Engineer: The target is a bacterial GIY-YIG domain-containing protein: MNKGLYILKIRLKEGQEIAVGALGSAYFPSGLYVYVGSAQKGLKARIKRHLARHKRLFWHIDYLLEKAEVIGIESLAGSKEKECVLSQKFCHSGGKVVMKGFGASDCSCPTHLYYLGHPSSE

The starting nanobody, numbered sequentially along its chain, is: QVKLEESGGGLVQAGGSLRLSCAASGSTISNFIVGWFRQAPGKEREFVADIRWSDGSTYYADSVKGRFTIYRDNYKNTVYLQMNSLKPEDTAVYYCNAGDPLIQREYWGQGTQVTVSS

Co-folded model of the target and the binder:
Amino acid sequence: MNKGLYILKIRLKEGQEIAVGALGSAYFPSGLYVYVGSAQKGLKARIKRHLARHKRLFWHIDYLLEKAEVIGIESLAGSKEKECVLSQKFCHSGGKVVMKGFGASDCSCPTHLYYLGHPSSE
Amino acid sequence: QVKLEESGGGLVQAGGSLRLSCAASGSTISNFIVGWFRQAPGKEREFVADIRWSDGSTYYADSVKGRFTIYRDNYKNTVYLQMNSLKPEDTAVYYCNAGDPLIQREYWGQGTQVTVSS
């Protein structure tokens, strides 16, 4: 099966309150986000699902993507446990936590979604 | 942990019908979304249909609307996929998938082969 890690670059055009399933609601500022995920089976299908506009809301990221758009995708080799390691690198590189537990229910990371602010003209 | 066992696959002529079953065990599934994906040789796994356990609401891929019906049996913790008016392009391995939206965890069955001959 197709297996690995992925990173979604996401743009939210307008800051707004977003309800994220059972995780609750939070204010999401406008700008760029990065989301780290993994798939044990069907990596390409998982990514294709994230890009789809009409789908059943299940993953935390699904709720954000109702309001935001994916502007970049990267896939990487790696196991589920390396998802958390990859996510922590964004925290250490200055990414901000908007919502604890986002995409991270089965690991010790604070979040798998990081806010990066507004794009630089560089 | 949740275990999923599929059954009901087989060989059928175009225009025929099959019913797939997916029995869930190991944990309560009262908040889960349970459904079906399929994968034809050389293609990506694709969504077919699902049902939310808590309220019974259903969702279907466009390619199967009107032909497939998903439903549940709360007593047996089992989800069924009634597949009618089958076409050769429905040929695939069908996988049961169950997701717990509270903990962001999903589970897969081993798959059951459906083959539709012309």

Analyst: Every structure and effect here is predicted by computation, and none comes from a binding measurement.

Engineer: What does p.Ile33Met/p.Ile103Met do to the binder? Ile33 in CDR1 packs against target Arg56, while Ile103 in CDR3 grazes target Ser105 and Asp106.

Analyst: The pair is predicted to be helpful and becomes the parent sequence. Met33 reaches target Phe58 as well as Arg56, while Met103 remains peripheral. Methionine's flexible reach may suit this loop, but neither mutation can be credited alone.

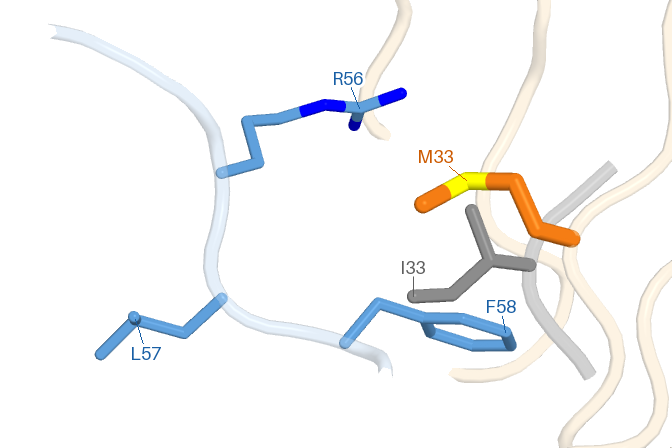
Binder p.Ile33Met beside target Arg56, Leu57 and Phe58, with the old side chain gray, the new one orange and target residues blue. In every panel, a dashed line is a polar contact in that particular model; the discussion ignores those that don't recur across predictions.

Engineer: What about p.Met33Ala/p.Met103Thr? Met33 rests on target Arg56 and Phe58, and Met103 brushes target residues 104 to 106.

Analyst: Predicted binding is greatly reduced, and no reliable complex emerges. Alanine may be too short to fill that space, though threonine could also be responsible.

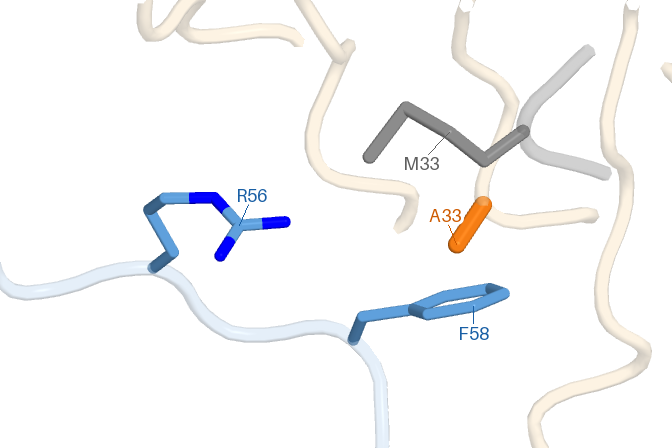
Binder p.Met33Ala with target Arg56 and Phe58.

Engineer: In CDR2, Tyr59 lies against target Arg56. How does p.Tyr59Ile fare?

Analyst: It is predicted to be harmful. Ile59 still touches Arg56, and nearby contacts are both gained and lost, so they offer no clear explanation.

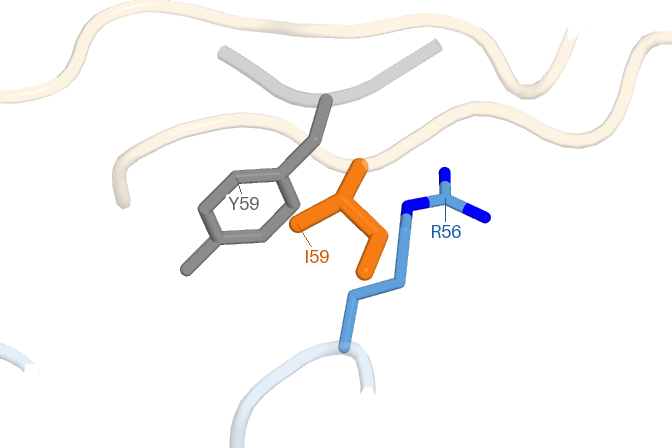
Binder p.Tyr59Ile near target Arg56.

Engineer: Asp50, also in CDR2, forms a salt bridge with target Arg56. What happens with p.Asp50Val?

Analyst: Predicted binding is sharply reduced, with no dependable placement of the binder. Valine cannot balance arginine's positive charge, which suggests that this bridge anchors the interface.

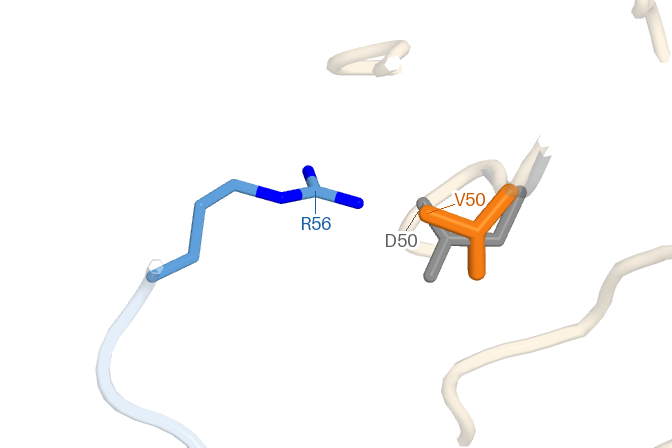
Binder p.Asp50Val overlaid on the parent's pose, with target Arg56.

Engineer: And p.Tyr59Glu/p.Gly99Val? Tyr59 leans on target Arg56, and Gly99 in CDR3 skims target Phe58 and Trp59.

Analyst: This mutant is predicted to be very harmful, and its position is uncertain. Glutamate might seem a natural partner for arginine, but any benefit is hidden. Valine may crowd the loop, although the two effects cannot be separated.

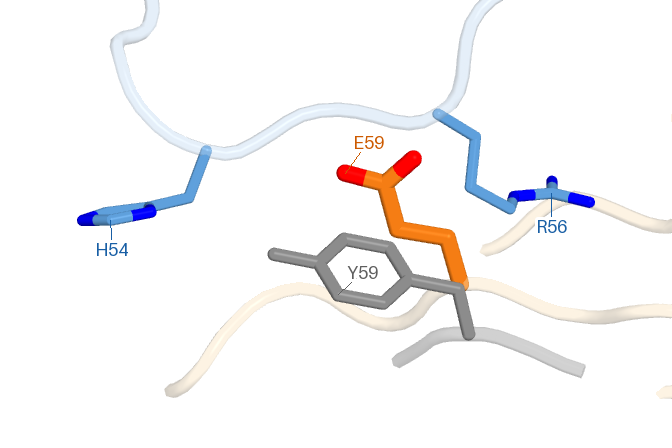
Binder p.Tyr59Glu with target His54 and Arg56.

Engineer: Arg52 in CDR2 sits near target Arg56 and hydrogen-bonds to the backbone of target Leu57. What does p.Arg52Leu do?

Analyst: Predicted binding is improved, and this becomes the parent sequence. Leu52 gives up the hydrogen bond but nestles against Arg56 and Phe58. Replacing repulsion between positive charges with nonpolar packing probably outweighs that loss.

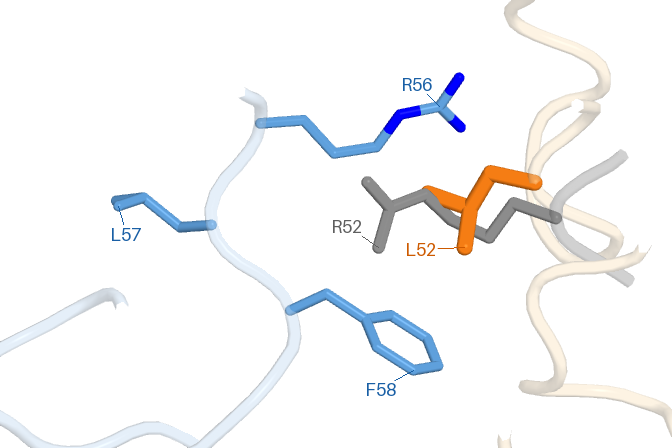
Binder p.Arg52Leu with target Arg56, Leu57 and Phe58.

Engineer: With Leu52 in place, Asp50 still pairs with target Arg56. How does p.Asp50Val behave here?

Analyst: Again it is predicted to be severely harmful, leaving no credible binding arrangement. The salt bridge seems to matter even without a neighboring positive charge on the binder.

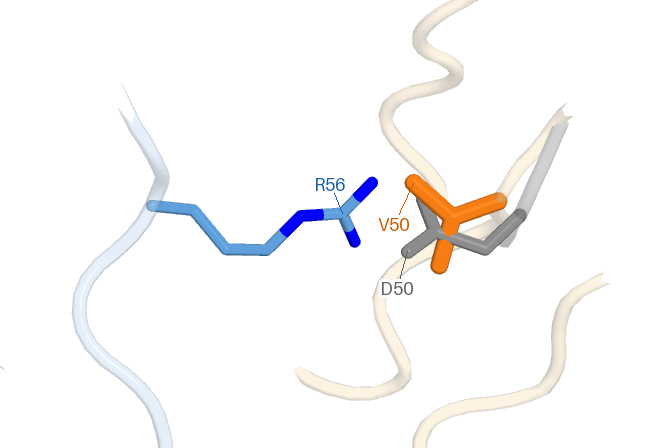
Binder p.Asp50Val superimposed on the parent's pose, beside target Arg56.

Engineer: Tyr59 now only grazes target Arg56. What about p.Tyr59Ala?

Analyst: It is predicted to be harmless, with no real gain, so the parent sequence keeps tyrosine. Ala59 is similarly marginal, suggesting that the ring is dispensable here. Isoleucine's earlier penalty might reflect its branched shape or the different parent.

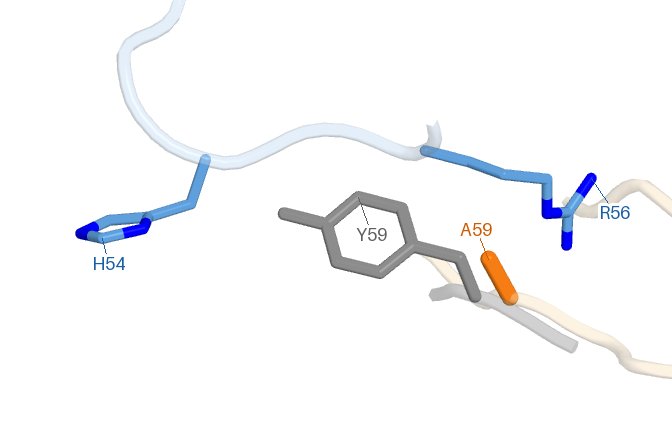
Binder p.Tyr59Ala with target His54 and Arg56.

Engineer: Asp100 in CDR3 lightly touches target Phe58 and Trp59. How does p.Asp100Tyr do?

Analyst: Predicted binding is strongly reduced, and the complex cannot be modelled with confidence. Aromatic neighbors evidently do not guarantee room for another ring. Aspartate may help shape CDR3, since its slight target contacts explain little.

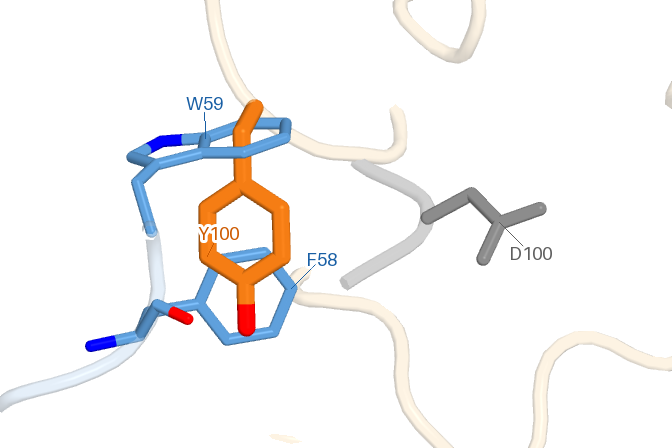
Binder p.Asp100Tyr laid onto the parent's pose, with target Phe58 and Trp59.

Engineer: What does p.Met33Tyr do, given that Met33 contacts target Arg56 and Phe58?

Analyst: It is predicted to be very harmful. Tyr33 keeps Phe58 but loses Arg56, and binder Leu52 comes away from Phe58. The rigid ring probably disturbs packing that methionine can adapt to.

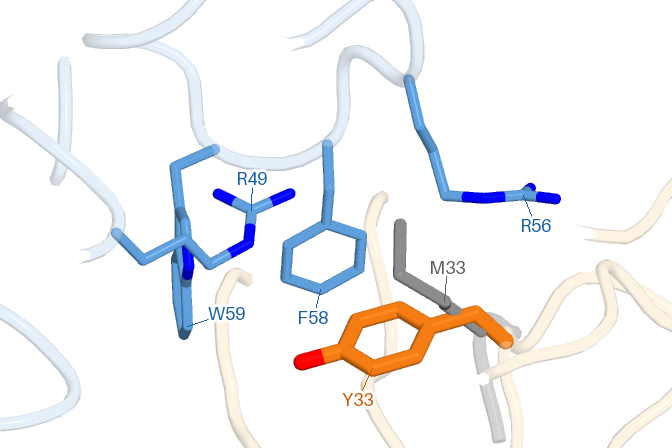
Binder p.Met33Tyr among target Arg49, Arg56, Phe58 and Trp59.

Engineer: Gly99 makes only glancing contact with target Phe58 and Trp59. What about p.Gly99Asn?

Analyst: Predicted binding is heavily reduced, with no trustworthy pose. Together with the valine mutant, this suggests little room for a side chain, or a backbone shape that needs glycine.

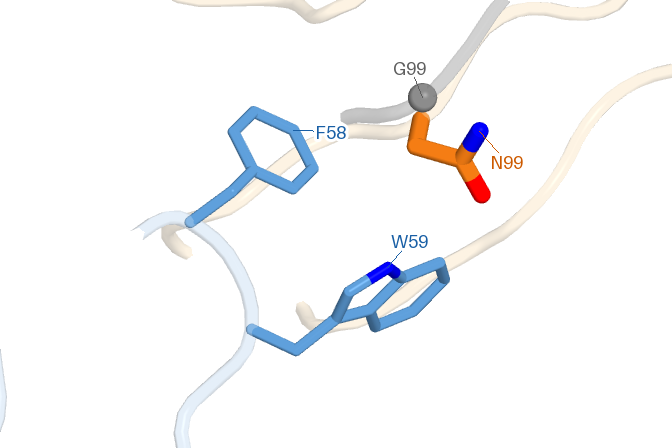
Binder p.Gly99Asn near target Phe58 and Trp59.

Engineer: Consider p.Met33Leu/p.Gln104Met. Met33 sits on target Arg56 and Phe58. Gln104 in CDR3 packs against target Trp59, His60 and Gly103, and hydrogen-bonds to the His60 backbone.

Analyst: The combination is predicted to be highly harmful, and the binder finds no convincing position. Methionine lacks glutamine's hydrogen-bonding amide, and branched leucine may fit differently at position 33. Either could account for it.

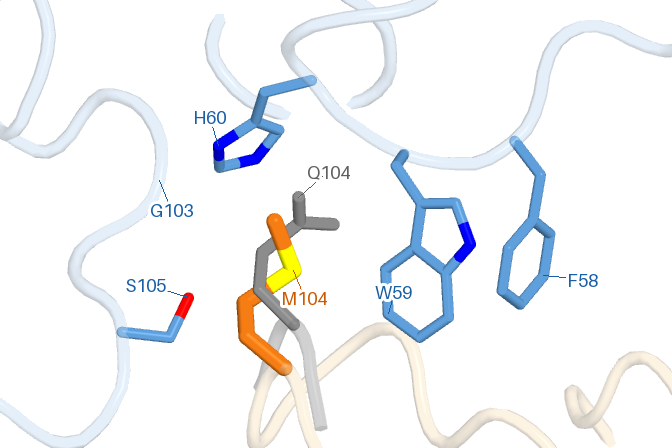
Binder p.Gln104Met with target Phe58, Trp59, His60, Gly103 and Ser105.

Engineer: How about p.Asp100Met, where aspartate just brushes target Phe58 and Trp59?

Analyst: Predicted binding is again greatly reduced, without a reliable complex. A flexible side chain fares poorly just as the ring does, so aspartate's small size or charge is likely what counts.

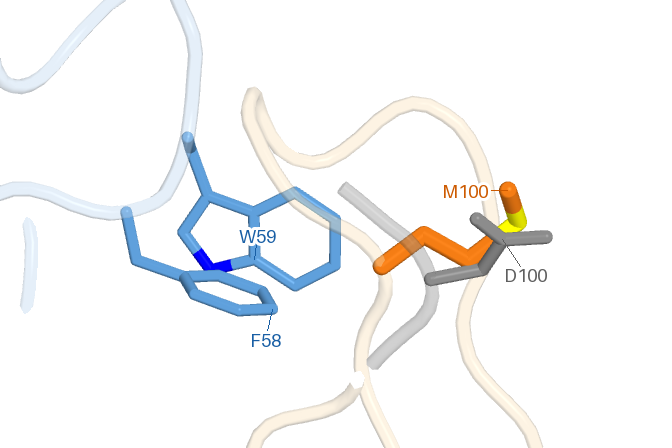
Binder p.Asp100Met placed on the parent's pose, with target Phe58 and Trp59.

Engineer: Pro101 in CDR3 rests against target Phe58. What does p.Pro101Asn do?

Analyst: It is predicted to be helpful and joins the parent sequence. Asn101 still packs on Phe58, while binder Ser57 loses its backbone hydrogen bond to target Arg56. These contacts don't explain the gain; removing proline's constraint may let the loop settle better.

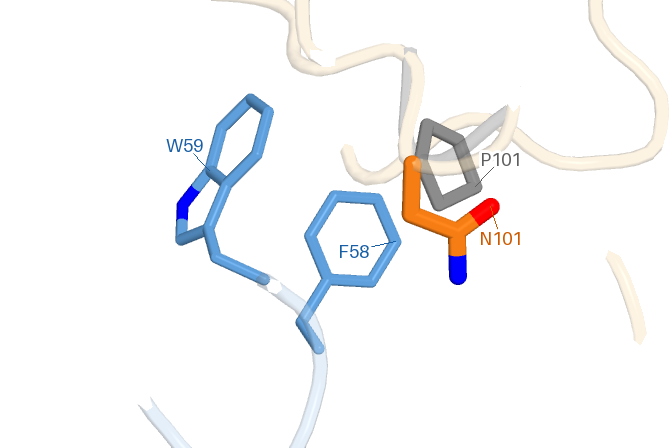
Binder p.Pro101Asn beside target Phe58 and Trp59.

Engineer: And p.Met33Arg/p.Met103Thr? Met33 touches target Arg56 and Phe58, and Met103 now has a backbone hydrogen bond to target Ser105.

Analyst: Predicted binding is substantially reduced. Thr103 preserves that bond, while Arg33 keeps Phe58 but brings positive charge close to target Arg49 and Arg56. Repulsion is plausible, though both mutants carrying Thr103 fare badly, so it may contribute too.

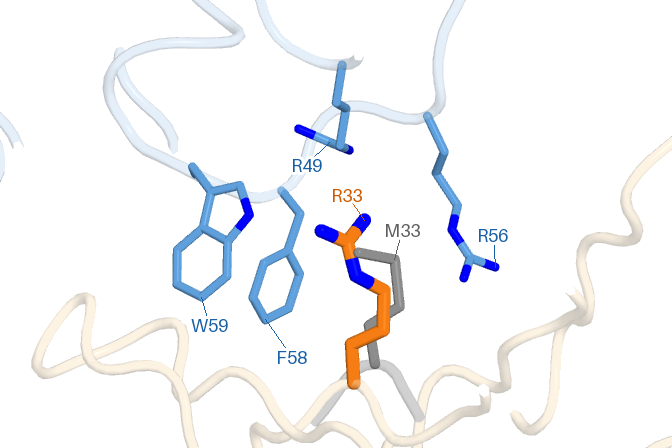
Binder p.Met33Arg with target Arg49, Arg56, Phe58 and Trp59.

Engineer: Arg105 in CDR3 makes a salt bridge with target Asp106. What happens with p.Arg105Asn?

Analyst: It is predicted to be very harmful. Asn105 merely grazes target Trp59, Lys80 and Ser105. The shorter, neutral side chain loses the bridge, which is the likely cause.

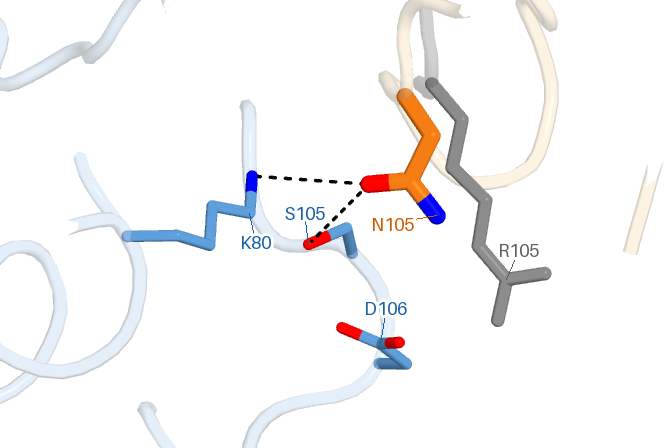
Binder p.Arg105Asn with target Lys80, Ser105 and Asp106.

Engineer: Which design comes out best overall?

Analyst: The one carrying p.Ile33Met/p.Arg52Leu/p.Pro101Asn/p.Ile103Met. Its predicted binding is greatly improved over the start, although confidence in the modelled interface is only moderate.

Its sequence is: QVKLEESGGGLVQAGGSLRLSCAASGSTISNFMVGWFRQAPGKEREFVADILWSDGSTYYADSVKGRFTIYRDNYKNTVYLQMNSLKPEDTAVYYCNAGDNLMQREYWGQGTQVTVSS

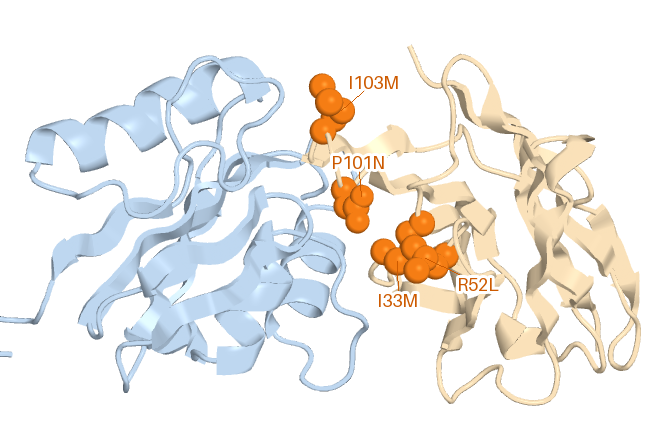
The whole final complex, with the target pale blue, the binder pale orange and side chains that differ from the start as orange spheres.

Engineer: So what does this target want from a binder?

Analyst: The predictions favor complementary charges around a patch of close packing. Target Arg56 wants the negative charge of binder Asp50, and target Asp106 the positive charge of binder Arg105. Target Phe58 is best served by flexible Met33, nonpolar Leu52 and Asn101 in place of proline.

Binder Gln104 hydrogen-bonds to the backbone of target His60, and Met103 uses its own backbone to bond with target Ser105, but neither residue is changed alone. Other binder contacts remain untested: Ser57 with target Arg56, Glu106 with target Arg46, and framework Glu44 and Trp108 with target Lys44 and Lys41, respectively.

The predictions also favor keeping binder Gly99 and Asp100 despite their faint contacts, whereas Tyr59 can shrink to alanine. They argue against positive charge near target Arg56, tyrosine at binder position 33, larger side chains at 99 or 100, and breaking the salt bridges made by Asp50 and Arg105.